Student: The target is an adenylyltransferase/cytidyltransferase family protein from Escherichia coli.

Target sequence: MKRFVTGLVVGKFAPLHCGHERLINTALAQCEELFIISYSVPEMPDCEPEKRLTWLQVRFPRATVLVLTPELIARYNFPAIPHNDADADIHRHYVATLCLQ

Starting nanobody, numbered sequentially: QVQLQESGGGLVQAGGSLRLSCAASGRLLFLYPMGWFRQAPGKEREFVATVSRFGDSTVYADFVKGRFTLSRDNAKNMVYLQMNSLKPEDTAVYYCGAVPSNYVVISVDEYKYWGQGTQVTVSS

Structure prediction before any mutation:
């Protein structure tokens, strides 16, 4: 039985590993709709946005996936992606800001 | 989760034009392809036009190509359907729809969020 209408999972997924998959599968089991947002600044070698998108879409076909890139940020005037090393509360605030977009 | 409100319908003579608007509210709206569908009395709701999450791809039903133009403004969370060269057979209630998806969606059965509809009546 699904407990939530909408869920959101955010991460680098660079690369996608089993810990991520367990988290996302748990979210899929609890949510009617699941969104996955991936971002990484800097981008990681061999984990380019198009690869991460493919991995996430192939592994989680019932989720709605977006990989944020500098091109999308500029095109749609989204807030700048925080650096991977930023404190967790900076990332949480960034995600909250994205949800209002 | 998502709420949709259509406006812009009305009565127009054949050959005329109308512009429909759909105001969307909710969270993560930029992850929702959106579209227009229509339902004439006694008929099933049918696909008219859909637009991708970021407005970079549109798909039109064959009967409306060249007459209707769909656009999306994510800064305002608005979707617009410009309808030109209207015909009596375009008479219907027009619905705005949204669904979370990686792709543009043309099947009415996959849409989860609907507005209340706006009546378009085209007189001969």
């Amino acid at each position: 039985m699904k407990r939530f209408v909408t869920g959101l999972v955010v991460g680098k997924f660079a690369p996608l590993h089993c810990g991520h998959e367990r988290l996302i599968n748990t979210a899929l089991a609890q949510c009617e709709e699941l969104f996955i947002i991936s971002y990484s600044v800097p981008e990681m070698p061999d984990c380019e946005p198009e690869k991460r998108l493919t991995w996430l879409q192939v592994r989680f076909p019932r989720a709605t996936v977006l990989v944020l890139t500098p091109e999308l940020i500029a095109r749609y005037n989204f807030p700048a992606i925080p650096h991977n090393d930023a404190d967790a509360d900076i990332h949480r605030h960034y995600v909250a800001t994205l949800c209002l977009q | 989760q998502v709420q949709l409100q259509e406006s812009g319908g009305g009565l127009v003579q054949a050959g005329g034009s109308l512009r429909l608007s759909c105001a969307a509210s909710g969270r993560l709206l930029f992850l929702y392809p959106m579209g227009w569908f229509r339902q004439a009395p006694g008929k099933e709701r049918e696909f008219v036009a859909t637009v991708s999450r970021f407005g970079d791809s549109t798909v039109y039903a064959d009967f409306v190509k060249g007459r209707f133009t769909l656009s999306r403004d994510n800064a305002k969370n608005m979707v617009y359907l410009q309808m030109n060269s209207l015909k009596p057979e375009d008479t219907a209630v027009y619905y705005c729809g949204a669904v979370p998806s990686n792709y543009v969606v043309i099947s009415v059965d996959e849409y989860k969020y609907w507005g209340q509809g706006t009546q378009v009546t085209v007189s001969s």

Tutor: The structures, and whether each change helps or hurts binding, are computed predictions that no measurement has confirmed.

Student: What happens with valine in place of the binder's Pro33 and leucine in place of Ile106?

Tutor: The pair is predicted to stabilize the complex, and this design becomes the parent. Neither position, in CDR1 and CDR3 respectively, touches the target steadily before or after. The contacts don't explain the gain.

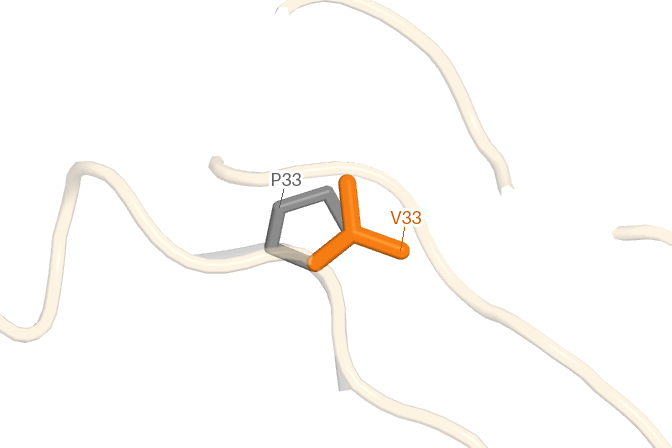
Valine in place of binder Pro33, with the old side chain gray, the new one orange and no target residue (blue in the close-ups) near enough to draw. These views use one predicted model apiece and draw its polar contacts as dashes; the text counts only contacts that most of the models share.

Student: What about aspartate in place of Arg27 and phenylalanine in place of Tyr32, both in CDR1?

Tutor: They are predicted to destabilize the complex, so the parent stays. Phe32 still rests against the target's Phe35, but Asp27 only grazes target Cys99, where arginine packed. Binder Leu28 also loses its backbone hydrogen bond to Cys99, suggesting a loosened loop.

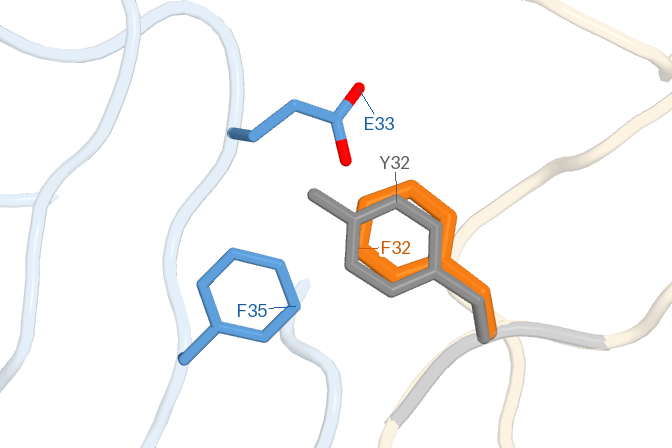
Phenylalanine in place of Tyr32, with target Glu33 and Phe35.

Student: In CDR3, how do lysine in place of Asn102 and glutamine in place of Tyr113 fare?

Tutor: They are predicted to destabilize the complex greatly. Asn102's short amide hydrogen-bonds to the target backbone at Ala63 and Val65, whereas lysine merely lies against target Gln57. Gln113 drops tyrosine's hydrogen bond to target Glu33. Either loss could matter.

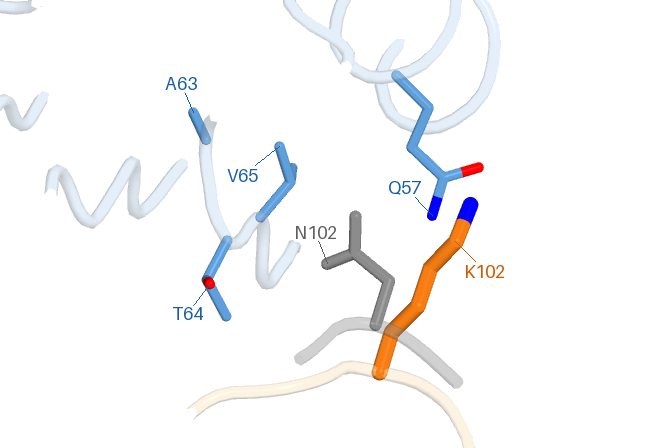
Lysine in place of Asn102, with target Gln57, Ala63, Thr64 and Val65.

Student: And threonine in place of the binder's Pro100, with histidine in place of Tyr113?

Tutor: A large destabilization is predicted. Threonine adds hydrogen bonds to target Thr64, and histidine keeps one to target Glu33. But proline's packing against Glu33 disappears, as does binder Lys112's salt bridge to it. Proline's rigidity may help hold CDR3 in position.

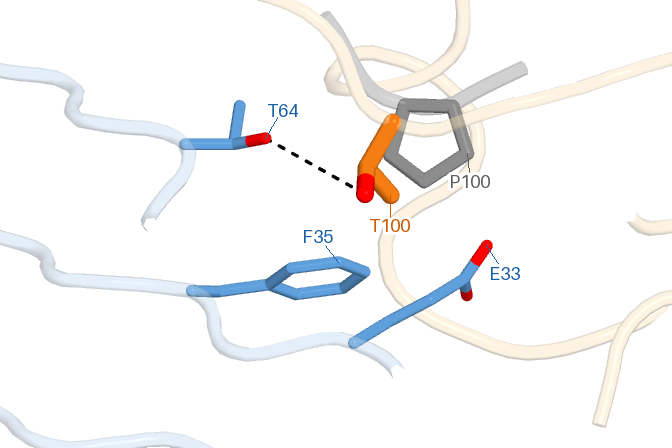
Threonine in place of binder Pro100, with target Glu33, Phe35 and Thr64.

Student: Suppose we put tryptophan in place of Leu31 and methionine in place of Phe54.

Tutor: That is predicted to destabilize the complex severely. Trp31 adds target Ile37 to leucine's partners, Phe35 and Leu66, but binder Leu28 loses Phe35 and its bond to Cys99, perhaps through crowding. In CDR2, methionine keeps the target's Leu72 and Tyr76 while giving up Leu66 and Phe78.

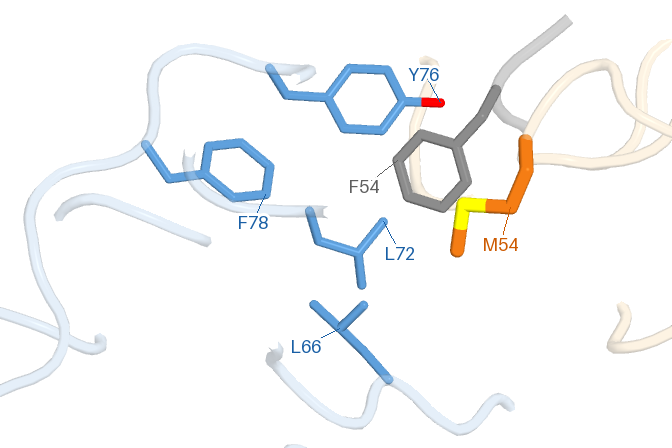
Methionine in place of Phe54, with target Leu66, Leu72, Tyr76 and Phe78.

Student: What of arginine in place of Leu31 and glutamate in place of Lys112?

Tutor: These are predicted to destabilize the complex sharply, and no reliable pose emerges. Plausibly, arginine forces a charge against the target's nonpolar Phe35 and Leu66, while glutamate turns the salt bridge with target Glu33 into repulsion.

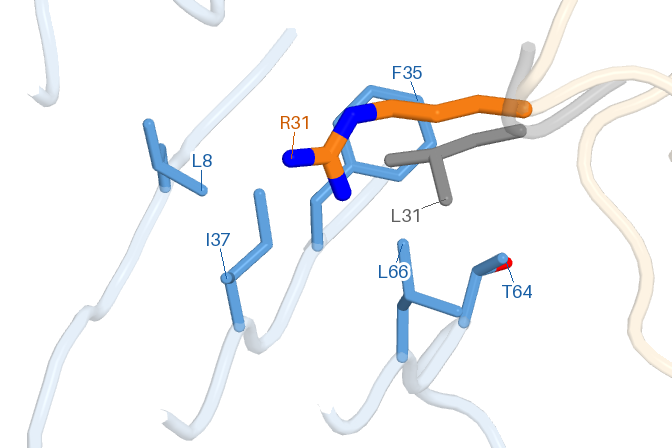
Arginine in place of Leu31, laid onto the parent's pose, with target Leu8, Phe35, Ile37, Thr64 and Leu66.

Student: How about tyrosine in place of Leu28 and arginine in place of Tyr103?

Tutor: The combination is predicted to destabilize the complex. Tyr28 reaches further, to the target's Thr6 and Leu8, but forfeits the backbone bond to Cys99, and binder Phe30 leaves target Phe78 and Gln101. The larger ring may displace CDR1. Arg103, meanwhile, lacks tyrosine's hydrogen bond to target Gln57.

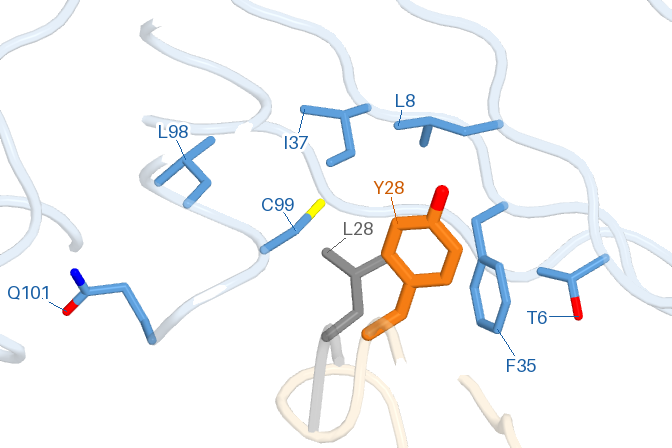
Tyrosine in place of Leu28, with target residues including Thr6, Leu8, Phe35 and Cys99.

Student: What follows from leucine in place of Tyr32 and methionine in place of Arg53?

Tutor: The complex is predicted to be strongly destabilized. Leu32 no longer meets target Phe35 as the aromatic ring did. Methionine's side chain cannot donate arginine's hydrogen bond to the backbone of target Val65, and it only brushes Thr64.

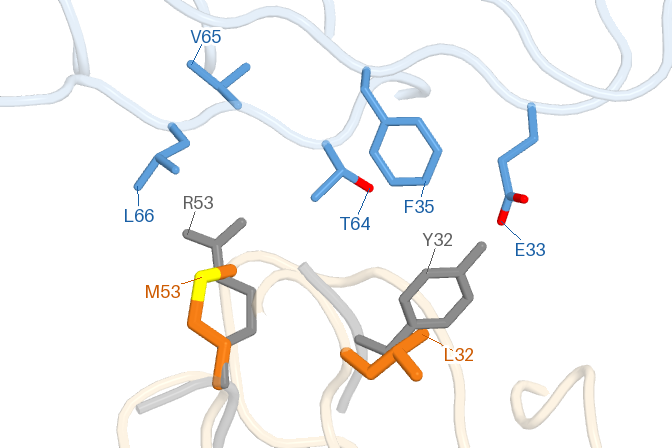
Methionine in place of Arg53 and leucine in place of Tyr32, with target Glu33, Phe35, Thr64, Val65 and Leu66.

Student: And phenylalanine in place of Leu28, with leucine in place of Phe54?

Tutor: This round is predicted to destabilize the complex substantially. Like tyrosine, Phe28 gains the target's Thr6 and Leu8 but loses the backbone bond to Cys99. Leu54 retains only target Tyr76, now with a backbone hydrogen bond, and abandons Leu66, Leu72 and Phe78. The blame can't be divided from this pair alone.

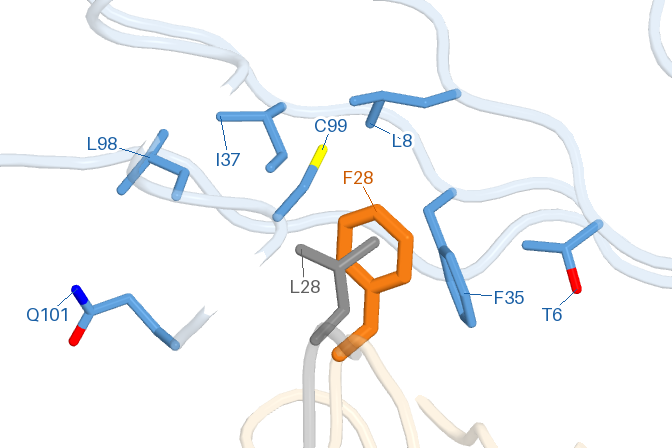
Phenylalanine in place of Leu28, with target residues including Thr6, Leu8, Phe35 and Cys99.

Student: What do proline in place of Leu28 and glutamate in place of Arg53 do?

Tutor: They are predicted to destabilize the complex heavily, leaving the binding pose uncertain. Proline has no backbone NH and restricts the loop, which could disrupt pairing with target Cys99. Glutamate would offer only acceptors where arginine donates to target Val65.

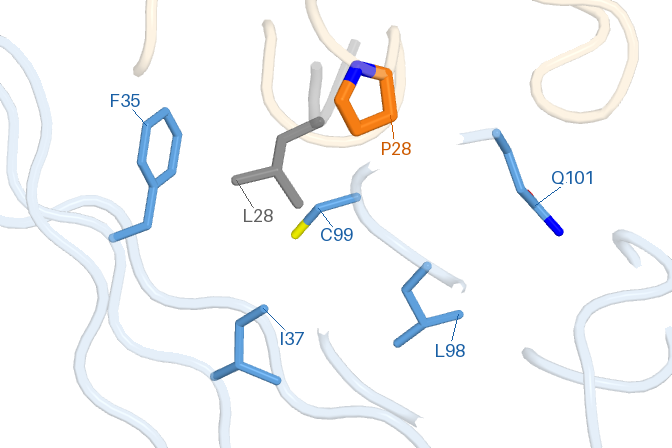
Proline in place of Leu28, with target Phe35, Ile37, Leu98, Cys99 and Gln101.

Student: Then aspartate in place of Leu28 and proline in place of Leu31?

Tutor: A major destabilization is predicted, again without a trustworthy pose. Both leucines cover target Phe35 in the parent. Burying aspartate there would probably be costly, and proline may bend CDR1 away.

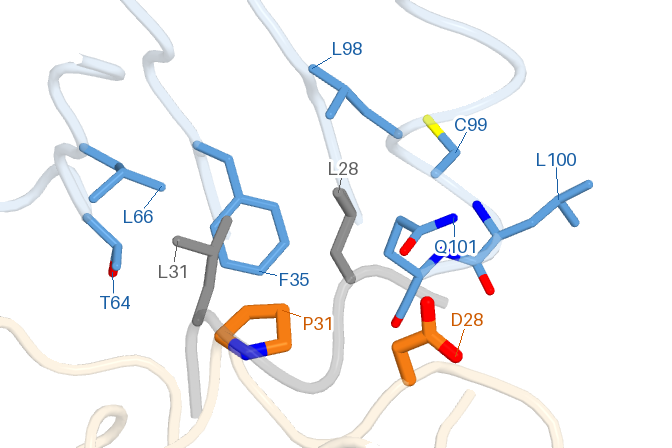
Aspartate in place of Leu28 and proline in place of Leu31, laid onto the parent's pose, with target residues including Phe35, Leu66 and Cys99.

Student: How do glutamine in place of Leu28 and threonine in place of Asn102 compare with the parent?

Tutor: They are predicted to destabilize the complex considerably. Gln28 preserves the backbone bond to target Cys99 but leaves Phe35, and binder Leu31 loses target Leu66. Thr102 bonds to the target's Gln57 and Val65 but no longer Ala63. CDR1 gains backbone bonds to target Gln101, which apparently don't compensate.

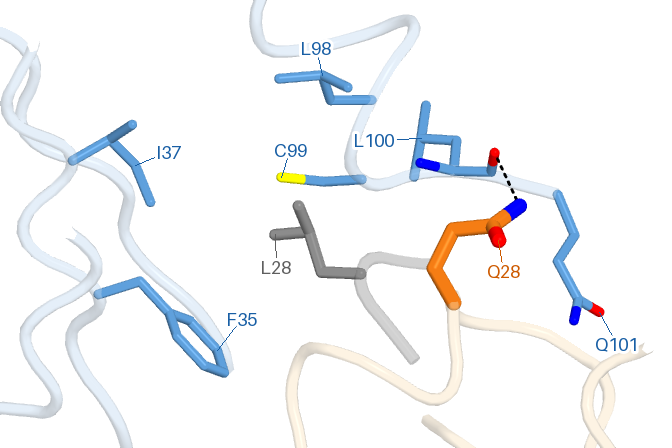
Glutamine in place of Leu28, with target residues including Phe35, Cys99 and Gln101.

Student: Take histidine in place of Arg27, aspartate in place of Asn102 and phenylalanine in place of Tyr113.

Tutor: Together they are predicted to destabilize the complex greatly. His27 hardly reaches target Cys99. Asp102 bonds to target Gln57 but, lacking an amide donor, loses the backbone of Ala63 and Val65. Phe113 has no hydroxyl for target Glu33.

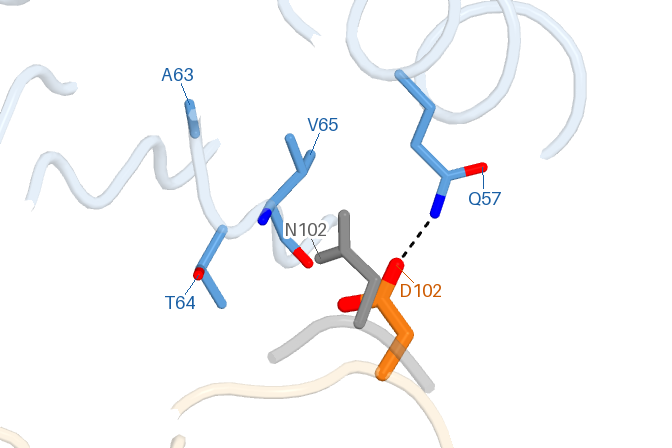
Aspartate in place of Asn102, with target Gln57, Ala63, Thr64 and Val65.

Student: What about leucine in place of Arg27 and methionine in place of Tyr32?

Tutor: The prediction is that they destabilize the complex. Met32 still contacts target Phe35, while Leu27 only skims the target's Cys99 and Leu100. Arginine's reach or tyrosine's flat ring may be missed, though the contacts change little.

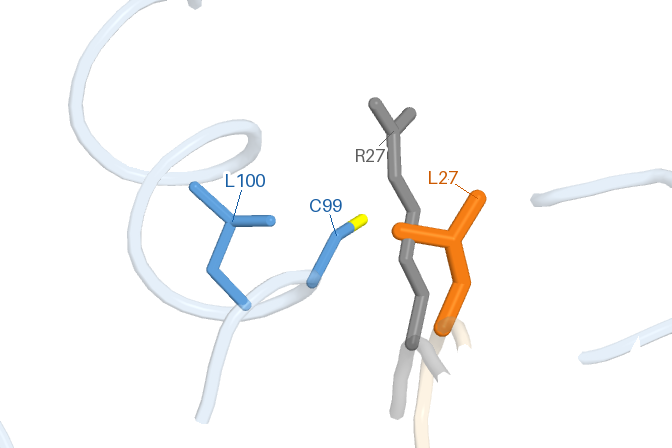
Leucine in place of Arg27, with target Cys99 and Leu100.

Student: And valine in place of Leu29, with leucine in place of Phe54?

Tutor: This pair is predicted to stabilize the complex, giving a new parent. Leu29 scarcely touched target Gln101, whereas Val29 forms a backbone hydrogen bond with it, and binder Leu31 gains target Ile37. Leu54 keeps the target's Leu72 and Tyr76 but loses Leu66 and Phe78. Since Leu54 also appeared in a disfavored design alongside Phe28, the accompanying CDR1 mutation seems to make the difference.

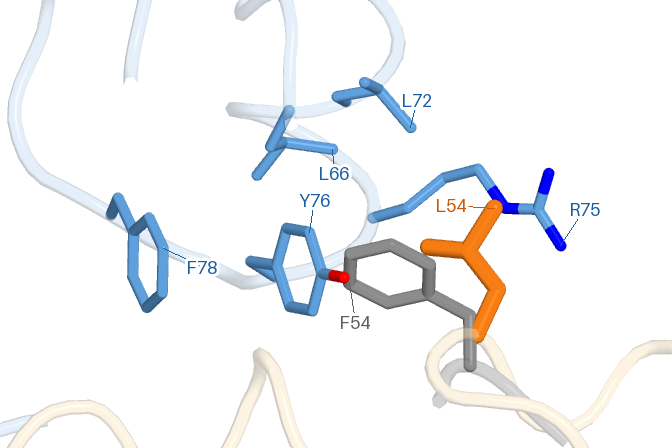
Leucine in place of Phe54, with target Leu66, Leu72, Arg75, Tyr76 and Phe78.

Student: What about phenylalanine in place of Asp56, aspartate in place of the binder's Ser101 and glycine in place of Tyr103?

Tutor: The three are predicted to stabilize the complex and are carried forward. Asp56 only grazed target Arg75, while Phe56 lies against Leu72 and Tyr76, and binder Leu54 regains target Leu66 and Phe78. The two CDR2 side chains appear to share this hydrophobic patch. Asp101 adds a backbone hydrogen bond to target Thr64, and Gly103 surrenders the bond to target Gln57. No mutation can be credited alone.

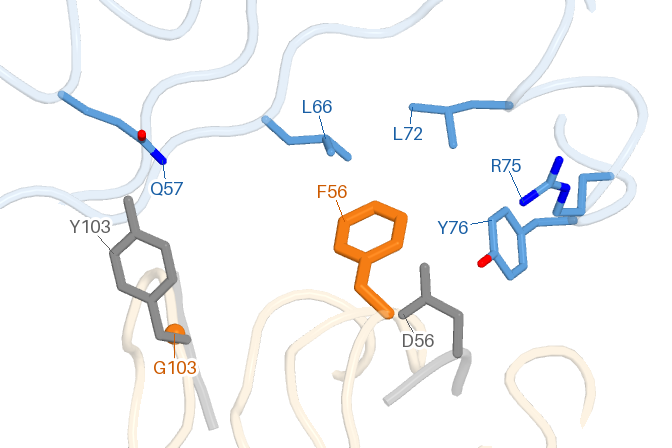
Phenylalanine in place of Asp56 and glycine in place of Tyr103, with target Gln57, Leu66, Leu72, Arg75 and Tyr76.

Student: Which design is best overall?

Tutor: That one, carrying Val29, Val33, Leu54, Phe56, Asp101, Gly103 and Leu106. Its modelled interface is confident, and it is predicted to form a much more stable complex than the starting nanobody.

Final sequence: QVQLQESGGGLVQAGGSLRLSCAASGRLVFLYVMGWFRQAPGKEREFVATVSRLGFSTVYADFVKGRFTLSRDNAKNMVYLQMNSLKPEDTAVYYCGAVPDNGVVLSVDEYKYWGQGTQVTVSS

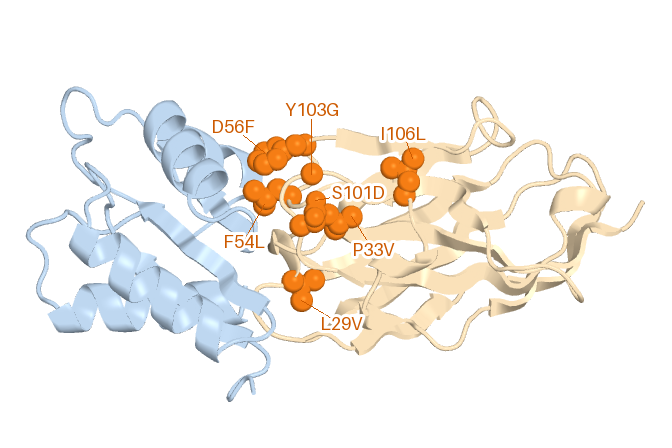
The whole final complex, with the target pale blue, the binder pale orange and the side chains that differ from the start as orange spheres.

Student: So what does this target want from a binder?

Tutor: The predictions favor nonpolar cover on two neighboring surfaces. Around the target's Phe35, Ile37 and Leu66, that means binder leucines at 28 and 31 and aromatics at 30 and 32, with the backbone of 28 paired to target Cys99. On the helix bearing target Leu72 and Tyr76, it means Leu54 and Phe56.

They also favor well-placed donors, with binder Arg53 and Asn102 reaching the target backbone around Val65, and Lys112 and Tyr113 meeting target Glu33 beside a rigid binder Pro100. Binder Arg27 seems worth keeping, while Tyr103 is dispensable in the final combination.

Although the mutations always came in groups, the predictions argue against charges, prolines or bulky rings at binder positions 28 and 31, acids at 53, 102 or 112, and extra contacts gained at the expense of existing backbone bonds.